Of all the residues in this site, the most distinctive is a tryptophan, the only one the target has. It lies in a loop beside a patch of tyrosines and a histidine, and around that patch runs a rim rich in aspartate and glutamate. A binder here must satisfy two kinds of surface at once, one greasy and aromatic, the other negatively charged. The target is a DUF4178 domain-containing protein from Streptosporangiaceae, and the binder is a nanobody of 115 residues. Every structure described here, and every verdict on binding, was computed; none was measured.

The target sequence: MVGKRLIQVRRAFYEFEGTVERDEGLIELSFSDGVSVRFDVGADGESLATREGPWVDPFAPPHSIENEEYIRTHGKYSAFDVSVEDPYREMIGREVSGVHSVIEQMGHKCSGIVIEFGDLRLLIEVVADGLYVSYSGA
The nanobody at the outset, the first parent: EVQLVESGGGLVQTGDSLRLSCAASGSILSSHTVAWFRQAPGKQRELVARVIRRGSTNYADFAKVRFTISRDTAKQTVYLQMSSLRPEDTAVYYCAVMWWAEFYWGQGTQVTVSS

Here is the predicted structure of the unmutated complex.
Amino acid sequence: MVGKRLIQVRRAFYEFEGTVERDEGLIELSFSDGVSVRFDVGADGESLATREGPWVDPFAPPHSIENEEYIRTHGKYSAFDVSVEDPYREMIGREVSGVHSVIEQMGHKCSGIVIEFGDLRLLIEVVADGLYVSYSGA
Amino acid sequence: EVQLVESGGGLVQTGDSLRLSCAASGSILSSHTVAWFRQAPGKQRELVARVIRRGSTNYADFAKVRFTISRDTAKQTVYLQMSSLRPEDTAVYYCAVMWWAEFYWGQGTQVTVSS
């Protein structure tokens, strides 16, 4: 990840009956070389889980009539480009200068990651079964 | 790997109550959003209820009064309590956990409500 230029951040949020649940959902970072990395809460609810590759939305527009009815009755996850939102906006176009794991307590569980973009730091962390994002600047 | 097992389905009469259970190995049911869906013959699978990671619950309109979803973190089990059952509630009921922006499904348990 070090040396890669961040070009997009997406979140996958669940939506149902016109309501989007923004309290949970994976985070996807995409870089200019075509690599993507996704983060979510691990199966244990305490660790940070990581996968390579982009999230693929099986219901991306345009929708068939069948897909629209499915979405109406089931809901779906959707990808939301959050690149223009805080804290991500200031990191778009920057290169990753460092990556550090957050190790919880006495265990060797990785509960988070710090991604450095020069003087800016993005923290992605699992706290109380939730996936939290925060940042700090210089 | 996520493995979910539903239980508690069966044949009941109109007006009866029934409690469905969903179990999994590990802690995923206590730490992730869990939902019940149902699929009646000839229909698409539809959301019944869900409990999100922090305990808040959401219900489909048809379920708001008669059904209750709950989570027992000590037992790693999620329940669907159904009351005042009607023939239109006849369906296969599926437990699902939401992880990696996907649904991970159980095999389902049949609920049949006779008049």
């Amino acid at each position: 990840m070090v040396g890669k230029r961040l070009i997009q951040v997406r979140r996958a949020f669940y939506e149902f009956e016109g309501t989007v649940e923004r309290d949970e959902g994976l985070i996807e970072l995409s870089f200019s070389d075509g690599v993507s990395v996704r983060f979510d809460v691990g199966a244990d609810g305490e660790s940070l889980a990581t996968r390579e590759g982009p999230w693929v939305d099986p219901f991306a527009p345009p929708h068939s009539i069948e897909n629209e009815e499915y979405i109406r009755t089931h809901g779906k996850y959707s990808a939301f480009d959050v690149s223009v939102e805080d804290p991500y906006r200031e990191m778009i176009g920057r290169e990753v200068s460092g990556v550090h794991s957050v190790i919880e307590q006495m265990g060797h569980k990785c509960s988070g990651i710090v991604i450095e973009f020069g003087d800016l730091r993005l923290l992605i962390e699992v706290v109380a079964d939730g996936l939290y994002v925060s940042y700090s600047g210089a | 790997e996520v493995q979910l097992v539903e239980s508690g389905g069966g044949l009941v009469q109109t007006g009866d109550s029934l409690r469905l259970s969903c179990a999994a190995s590990g802690s995923i049911l206590s730490s992730h959003t869990v939902a019940w869906f149902r699929q009646a013959p000839g229909k698409q699978r539809e959301l019944v209820a869900r409990v999100i990671r922090r305990g808040s619950t959401n219900y489909a309109d048809f379920a708001k009064v008669r059904f209750t979803i709950s989570r027992d973190t000590a037992k790693q089990t999620v329940y669907l309590q159904m009351s005042s059952l009607r023939p239109e509630d006849t369906a296969v009921y599926y437990c699902a956990v939401m992880w990696w922006a996907e649904f991970y499904w159980g095999q389902g348990t049949q609920v049949t409500v006779s008049s």

Both chains are numbered sequentially, so the nanobody's numbers follow no antibody scheme. In the starting model, the binder's CDR3 covered the aromatic patch: Met98 and Phe103 lay on target Tyr14, Ala101 sat against target Trp55, and Trp100 spread over the stretch from Arg38 to Arg51. CDR2 brought two arginines, Arg50 and Arg53, to the target's acids. CDR1 ran along target Ala43 and Asp44, and the framework rested on target Thr73 and His74. Each candidate below was built on the parent of the moment, the best design so far.

The first candidate carried R54T, in CDR2. The R54T variant bound the target better, probably, by the computed ranking, and it became the parent. Arg54 had hydrogen-bonded to target Tyr132 and lain against its ring; Thr54 made only slight contact with target Asp23. The local contacts therefore do not explain the gain. Elsewhere, the binder's Phe103 now also reached target His74 and Tyr77, which may have helped, since aromatic side chains suit one another.

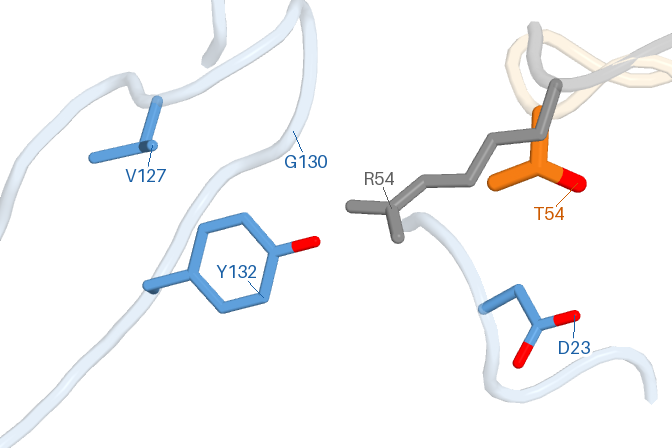
R54T in close-up, with the old side chain gray, the new one orange, and target residues Asp23, Val127, Gly130 and Tyr132 blue. Only one of the repeated predictions is pictured each time, with dashes for its possible hydrogen bonds; the description keeps to bonds found in a majority of the models.

The next substitution was I28M, in CDR1. Probably, I28M left the binder binding the target less tightly, as modelled, and the parent stayed. Ile28 had only grazed target Ala43, whereas Met28 lay firmly against it. More contact thus came with a poorer prediction, and nothing in the contacts accounts for it.

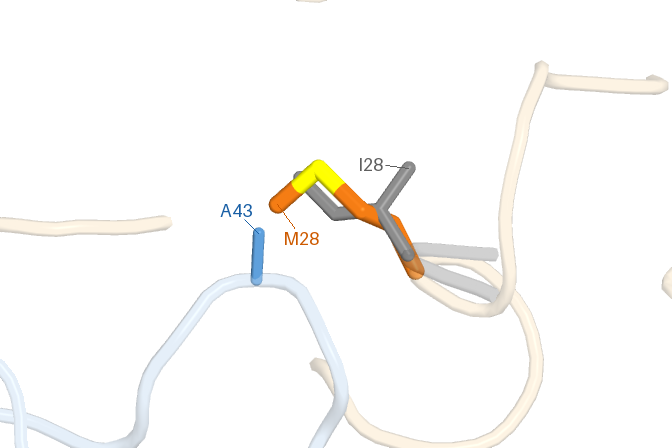
I28M in close-up beside target Ala43.

A triple candidate, T54R/M98D/A101G, restored the arginine in CDR2 and altered two CDR3 positions. Grafting it onto the parent loosened the predicted grip on the target by a wide margin, and it was dropped. In the parent, Met98 lay on target Tyr14 and Tyr77, while Ala101 touched target Leu26, Trp55 and Tyr77. The model offered no reliable placement for the variant, so its new contacts are unknown. A charged aspartate among tyrosines is a likely liability, but the three changes were never separated.

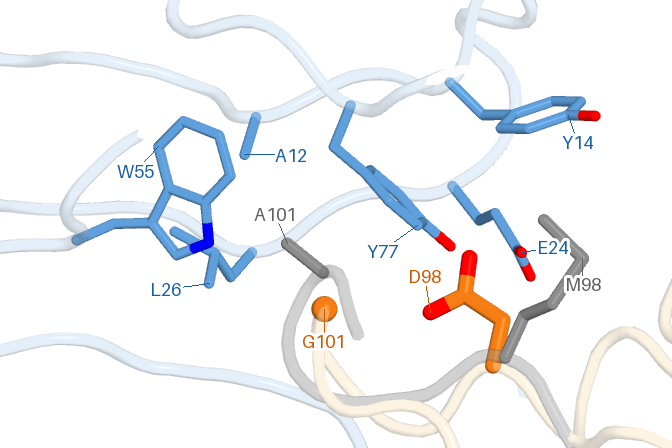
M98D and A101G, laid onto the earlier design's pose, near target Tyr14, Leu26, Trp55 and Tyr77.

R53W came next, in CDR2. On a quick pass, R53W seemed to hurt binding badly, by prediction, and the parent was kept. Arg53 had formed a salt bridge with target Glu24 and hydrogen bonds to the backbone of target Asp23 and Asp129. Trp53 kept the bond to Asp23 and lay against Glu24, Asp129 and Gly130, but a neutral ring cannot replace the arginine's charge beside acids. That loss probably contributed.

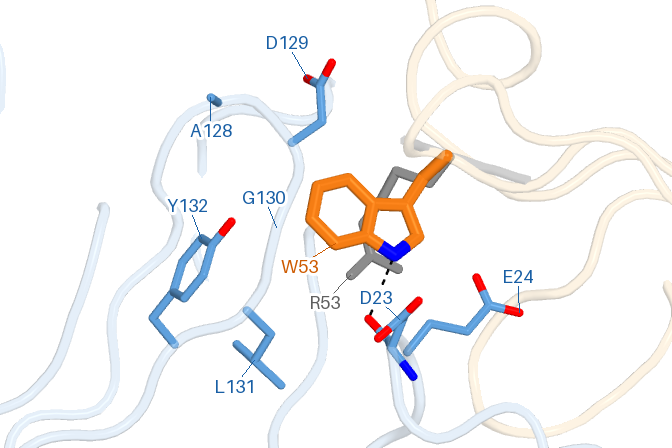
R53W in close-up, among target Asp23, Glu24, Asp129 and Tyr132.

F103Y changed a CDR3 residue at the aromatic patch. For this variant, binding was expected to be far weaker than the parent's, and the parent stood. Phe103 had nestled against target Tyr14, His74 and Tyr77; Tyr103 lost all three and merely brushed target Gly75. The binder's Thr33 also lost its hydrogen bond to target Glu24. The added hydroxyl makes the side chain more polar, which probably suits this aromatic pocket poorly.

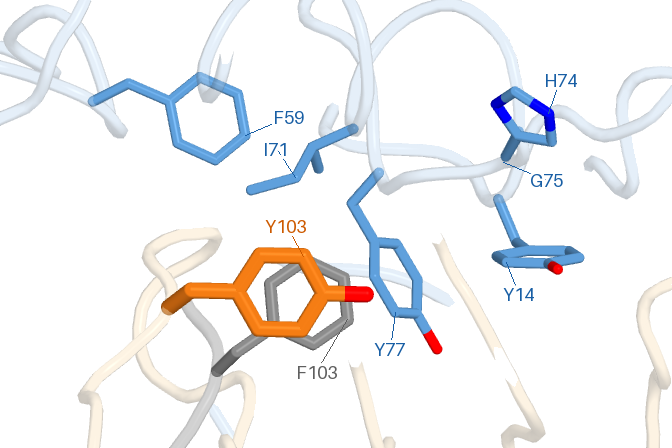
F103Y in close-up, near target Tyr14, His74, Gly75 and Tyr77.

R53F returned to the CDR2 position just described. The call on R53F was worse, as modelled, and it was not carried forward. Phe53 covered target Asp23, Glu24, Asp129 and Gly130, but the salt bridge to Glu24 and the hydrogen bonds to the backbone of Asp23 and Asp129 were gone. As with tryptophan, the missing positive charge is a reasonable suspect. Why phenylalanine was predicted to suffer less than tryptophan, the contacts do not show.

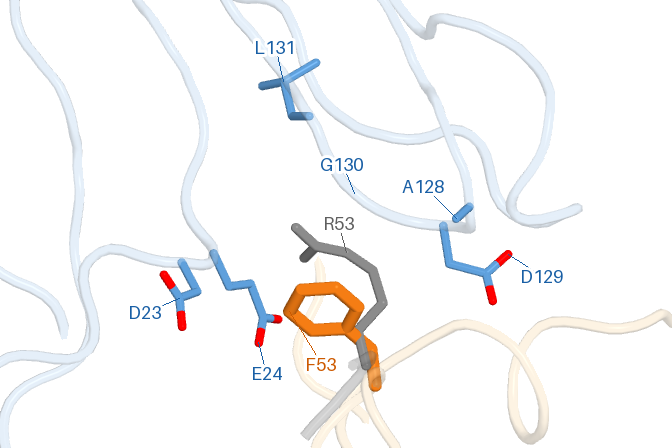
R53F in close-up, among target Asp23, Glu24, Asp129 and Gly130.

With A101W, the small CDR3 residue beside the target's tryptophan became a large one. The A101W variant bound the target far worse, probably, according to the prediction, and the parent was retained. Ala101 had fitted against target Leu26, Trp55 and Tyr77, with its own backbone hydrogen-bonded to Trp55. The modelled position of Trp101 could not be trusted. The simplest inference is one of size: a site that holds alanine closely may have no room for an indole.

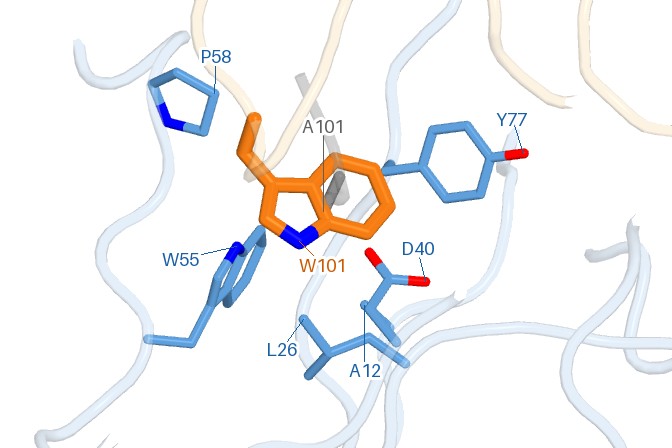
A101W in close-up, near target Leu26, Trp55 and Tyr77.

S30R placed a positive charge in CDR1. Probably, S30R left the binder binding the target less tightly, by computation, and the parent remained. Ser30 had scarcely met target Asp129; Arg30 formed a salt bridge with it and a hydrogen bond to the backbone of target Asp44. On paper these are gains. The only recorded loss, the binder's Glu46 leaving target Thr73, is too little to explain the result with any confidence.

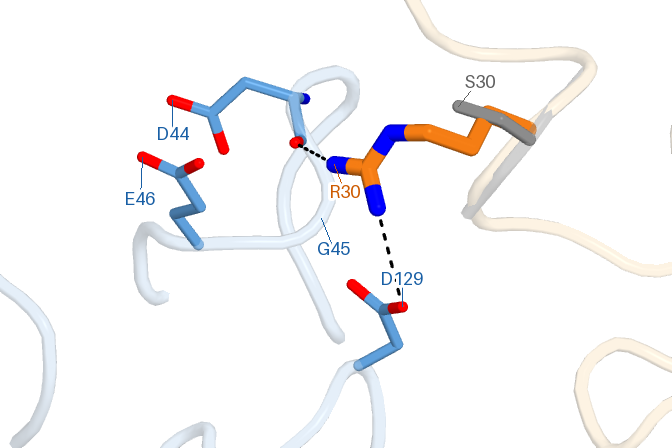
S30R in close-up, near target Asp44 and Asp129.

F103L kept the CDR3 position greasy but removed its ring. Grafting F103L onto the parent loosened the predicted grip severely, and the substitution was discarded. Leu103 left target Tyr14, His74 and Tyr77 for target Phe59, and the whole binder shifted in the model. Hydrogen bonds from Ser27, Ser31 and Thr33 of CDR1 disappeared as well. Apolar character alone seemed insufficient here; the aromatic ring probably mattered too.

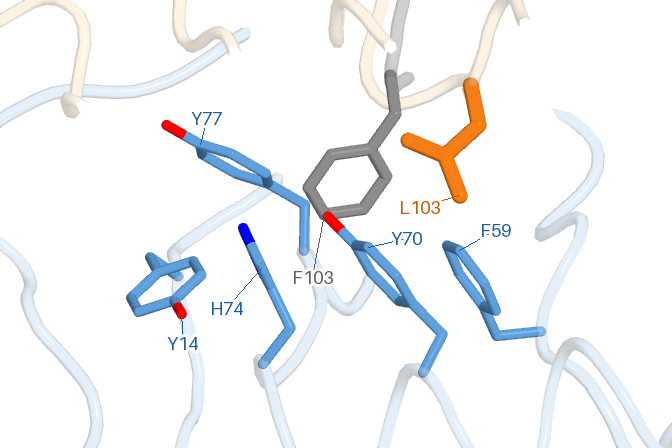
F103L in close-up, near target Tyr14, Phe59, His74 and Tyr77.

S27T was a modest exchange in CDR1, one hydroxyl residue for another. On a quick pass, S27T seemed binding-neutral, again by prediction, and the parent was left as it was. Ser27 had hydrogen-bonded to the backbone of target Asp44; Thr27 lost that bond and only skimmed Ala43 and Asp44. The hydrogen bond was therefore probably worth little, or was offset by the binder's Arg45 settling against target His74.

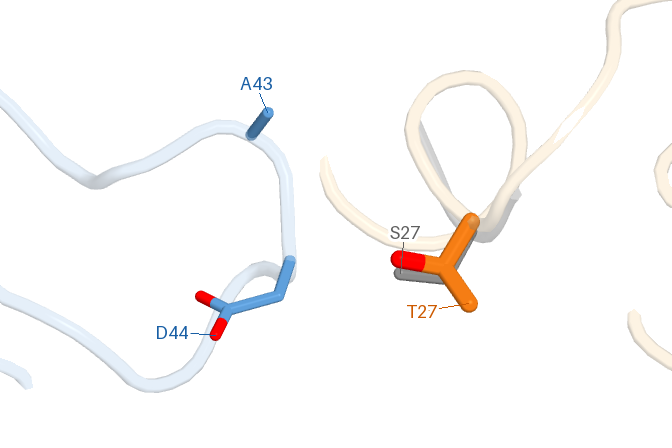
S27T in close-up, beside target Ala43 and Asp44.

R53N put a short, polar, neutral side chain in CDR2. For the R53N variant, binding was expected to be much weaker than the parent's, and the parent held. Arg53 had its salt bridge to target Glu24 and its bonds to the backbone of target Asp23 and Asp129; for Asn53 the predicted arrangement was too uncertain to read. Asparagine has neither the arginine's charge nor its reach, and either lack could have counted.

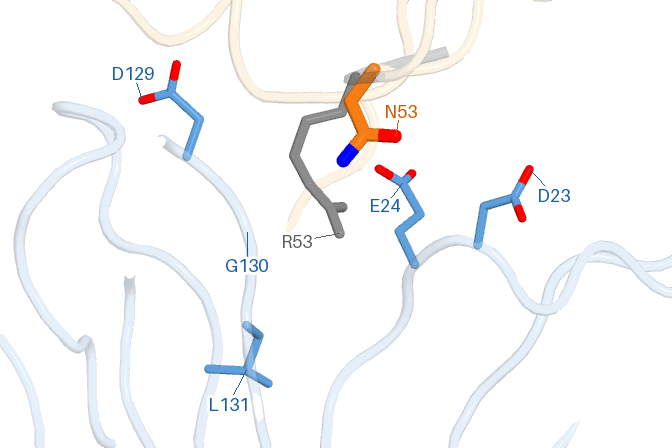
R53N in close-up, near target Asp23, Glu24, Asp129 and Gly130.

Another triple, S27G/W100N/E102D, touched CDR1 once and CDR3 twice. The call was far worse, as modelled, and none of it was kept. Trp100 had covered target Arg38, Phe39, Asp40, Ala49, Thr50 and Arg51, and its backbone bonded to Asp40. Glu102 had made only marginal contact with target Arg51 and Tyr77. No dependable pose emerged. Replacing so broad a ring with small, polar asparagine is the likeliest cost, though no variant isolated it.

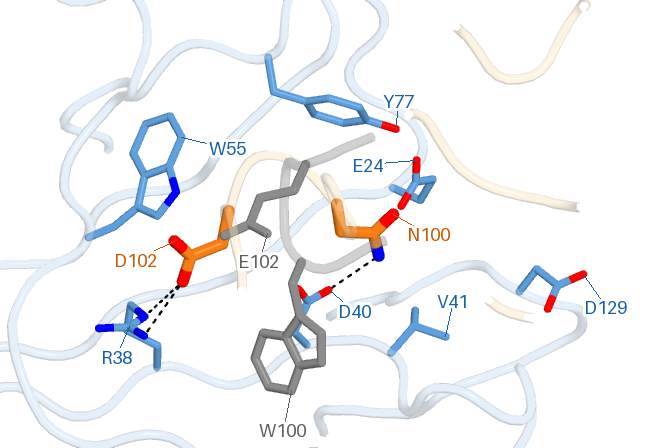
W100N and E102D in close-up, near target Arg38, Asp40 and Tyr77.

I28M/T33F/Y104L combined two CDR1 substitutions with one in CDR3. This variant bound the target far worse, probably, in the computed comparison, and the parent survived. Thr33 had hydrogen-bonded to target Glu24 and Tyr104 to target Arg51, bonds that phenylalanine and leucine side chains cannot make. The model gave no trustworthy view of the replacements. Lost polar contacts may have contributed, but the blame cannot be divided among the three.

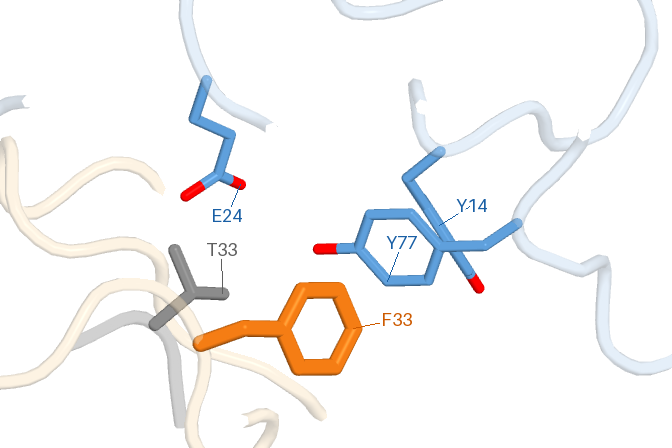
T33F in close-up, near target Tyr14, Glu24 and Tyr77.

S27I/I28M/R53W altered two neighbors in CDR1 together with the CDR2 arginine. Probably, it left the binder binding the target more tightly, by prediction, and it became the new parent. Ile27 lay against target Ala43, while Met28 rested on target Asp44 and paired backbone to backbone with Ala43. Trp53 kept its bond to the backbone of target Asp23 and covered Asp129, Gly130 and, this time, Tyr132. Alone, I28M had been predicted worse and R53W far worse, each before Ile27 was present. The extra apolar and aromatic contact may have repaid the lost salt bridge, but S27I was never tried alone, so the gain belongs to the set.

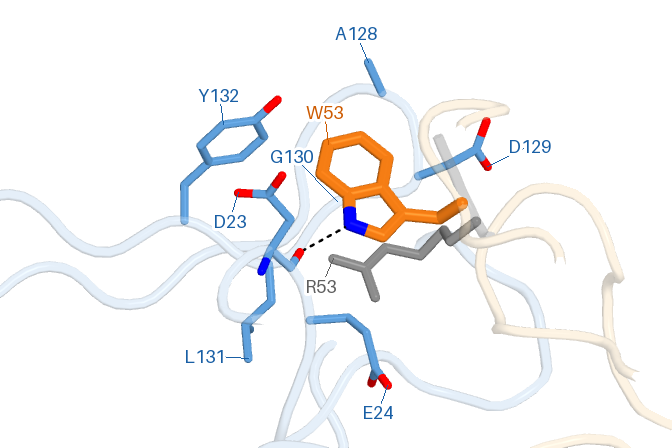
R53W in close-up, among target Asp23, Asp129, Gly130 and Tyr132.

T33S trimmed a CDR1 side chain by one methyl group. Grafting T33S onto the parent improved its predicted grip on the target, and the design with Ser33 became the parent. Thr33 had hydrogen-bonded to target Glu24; Ser33 only just met it. In exchange, the binder's Arg50 formed a salt bridge with Glu24. A smaller neighbor may have let these opposite charges meet.

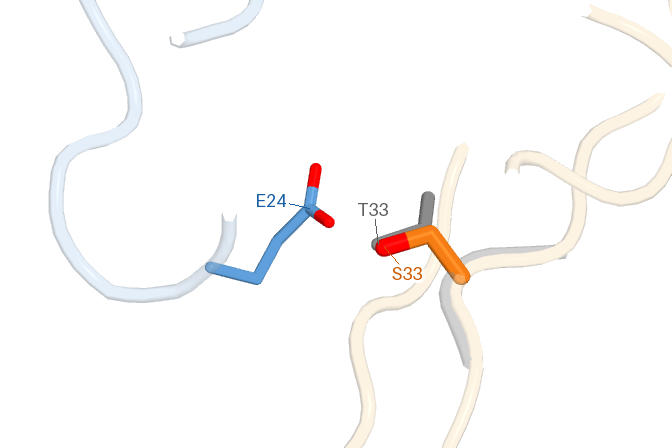
T33S in close-up, beside target Glu24.

F103Y was then tried again, now on the altered parent. On a quick pass, F103Y seemed to hurt binding badly, as predicted before, and the parent was unchanged. Tyr103 gave up the firm contacts with target Tyr14, His74 and Tyr77 for faint ones with Tyr14, Gly75 and Lys76. Framework contacts with target Thr73 and His74 also fell away. The earlier inference still fits: the hydroxyl is probably unwelcome in this pocket.

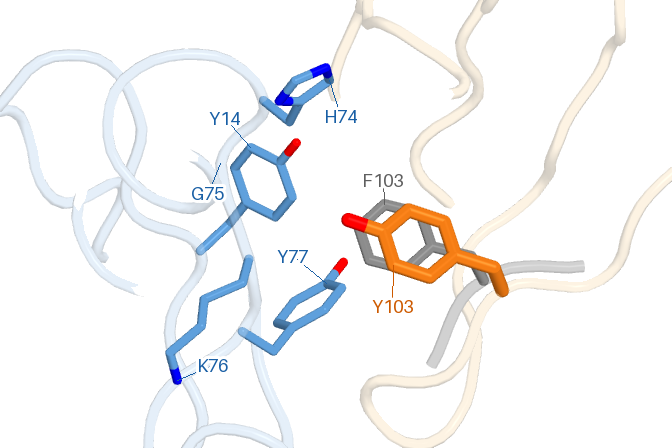
F103Y in close-up on the later parent, near target Tyr14, His74, Lys76 and Tyr77.

I52G/W53R/A101G changed two CDR2 residues and one in CDR3. For this variant, binding was expected to be weaker than the parent's, and the parent was kept. Gly52 lost the contact Ile52 had made with target Glu21. Arg53 kept Asp129 and Gly130 but no longer touched Tyr132, and only its backbone bonded to Glu24. Gly101 bonded to Trp55 through its backbone yet lost alanine's packing. Less side-chain contact is a fair explanation for the group, not for any one member.

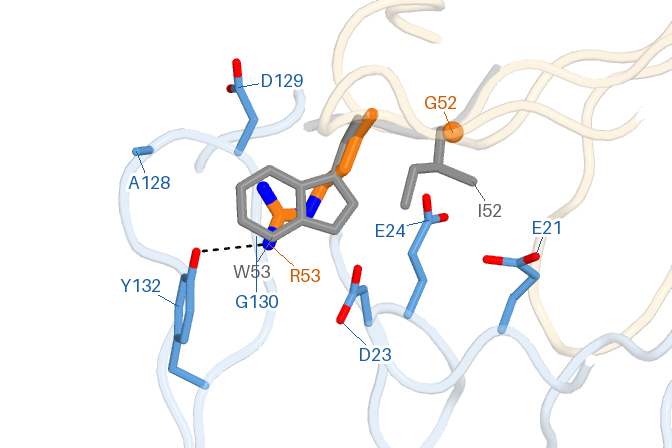
I52G and W53R in close-up, near target Glu21, Glu24, Asp129 and Tyr132.

F103H kept a ring at the CDR3 position but made it polar. The call on F103H was far worse, by computation, and the parent remained in place. Phe103 still had target Tyr14, His74 and Tyr77 around it; no confident position could be assigned to His103. Histidine is aromatic but more polar than phenylalanine, and that polarity probably told against it, as it seemed to with tyrosine.

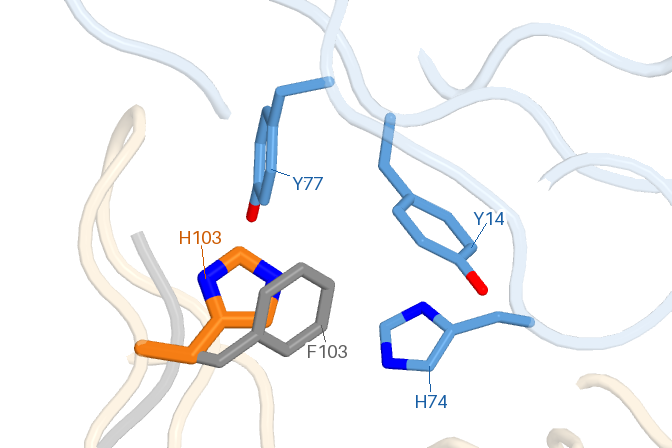
F103H, laid onto the earlier design's pose, near target Tyr14, His74 and Tyr77.

The best design overall was thus the parent that gained T33S. It differs from the starting nanobody by S27I, I28M, T33S, R53W and R54T, and it was predicted to bind far better than that start. Whether it binds at all remains unknown.

The best design: EVQLVESGGGLVQTGDSLRLSCAASGIMLSSHSVAWFRQAPGKQRELVARVIWTGSTNYADFAKVRFTISRDTAKQTVYLQMSSLRPEDTAVYYCAVMWWAEFYWGQGTQVTVSS

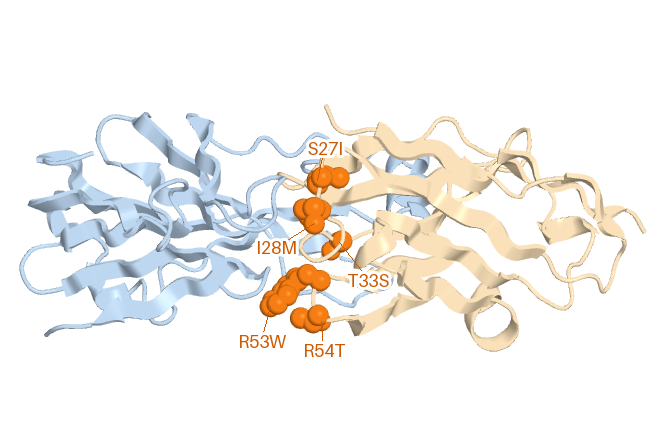
The whole final complex, with the target pale blue, the binder pale orange, and the side chains that differ from the start shown as orange spheres.

What this target wants, as far as the predictions go, is first a well-filled aromatic patch. Binder position 103 carries the clearest lesson: phenylalanine was favored over tyrosine, leucine and histidine, so the side chain should be both aromatic and apolar to sit among target Tyr14, His74 and Tyr77. Position 101, against target Trp55, favored alanine over tryptophan; glycine appeared only in losing combinations, so its own cost is unsettled. Met98 and Trp100 make broad contacts that seem worth keeping, though their replacements too were tested only in company.

Along the acidic rim, context ruled. At position 53, arginine was favored over tryptophan, phenylalanine and asparagine in the earlier parent, yet tryptophan prevailed alongside Ile27 and Met28. A large side chain that covers target Asp129 and Gly130 suits that position, but its best identity depends on its neighbors. Arg50 supplies a positive charge for target Glu24, and a small serine at position 33 was favored beside it. At position 54, threonine was favored over arginine.

The predictions also advise against adding charge merely because an acid is near: S30R gained a salt bridge and still ranked worse. Polar groups in the aromatic patch, excess bulk beside target Trp55, and judging a CDR1 or CDR2 substitution in isolation are the other things to avoid. One blemish remains untested: the binder's Asp61 lies close to target Glu17, and like charges repel.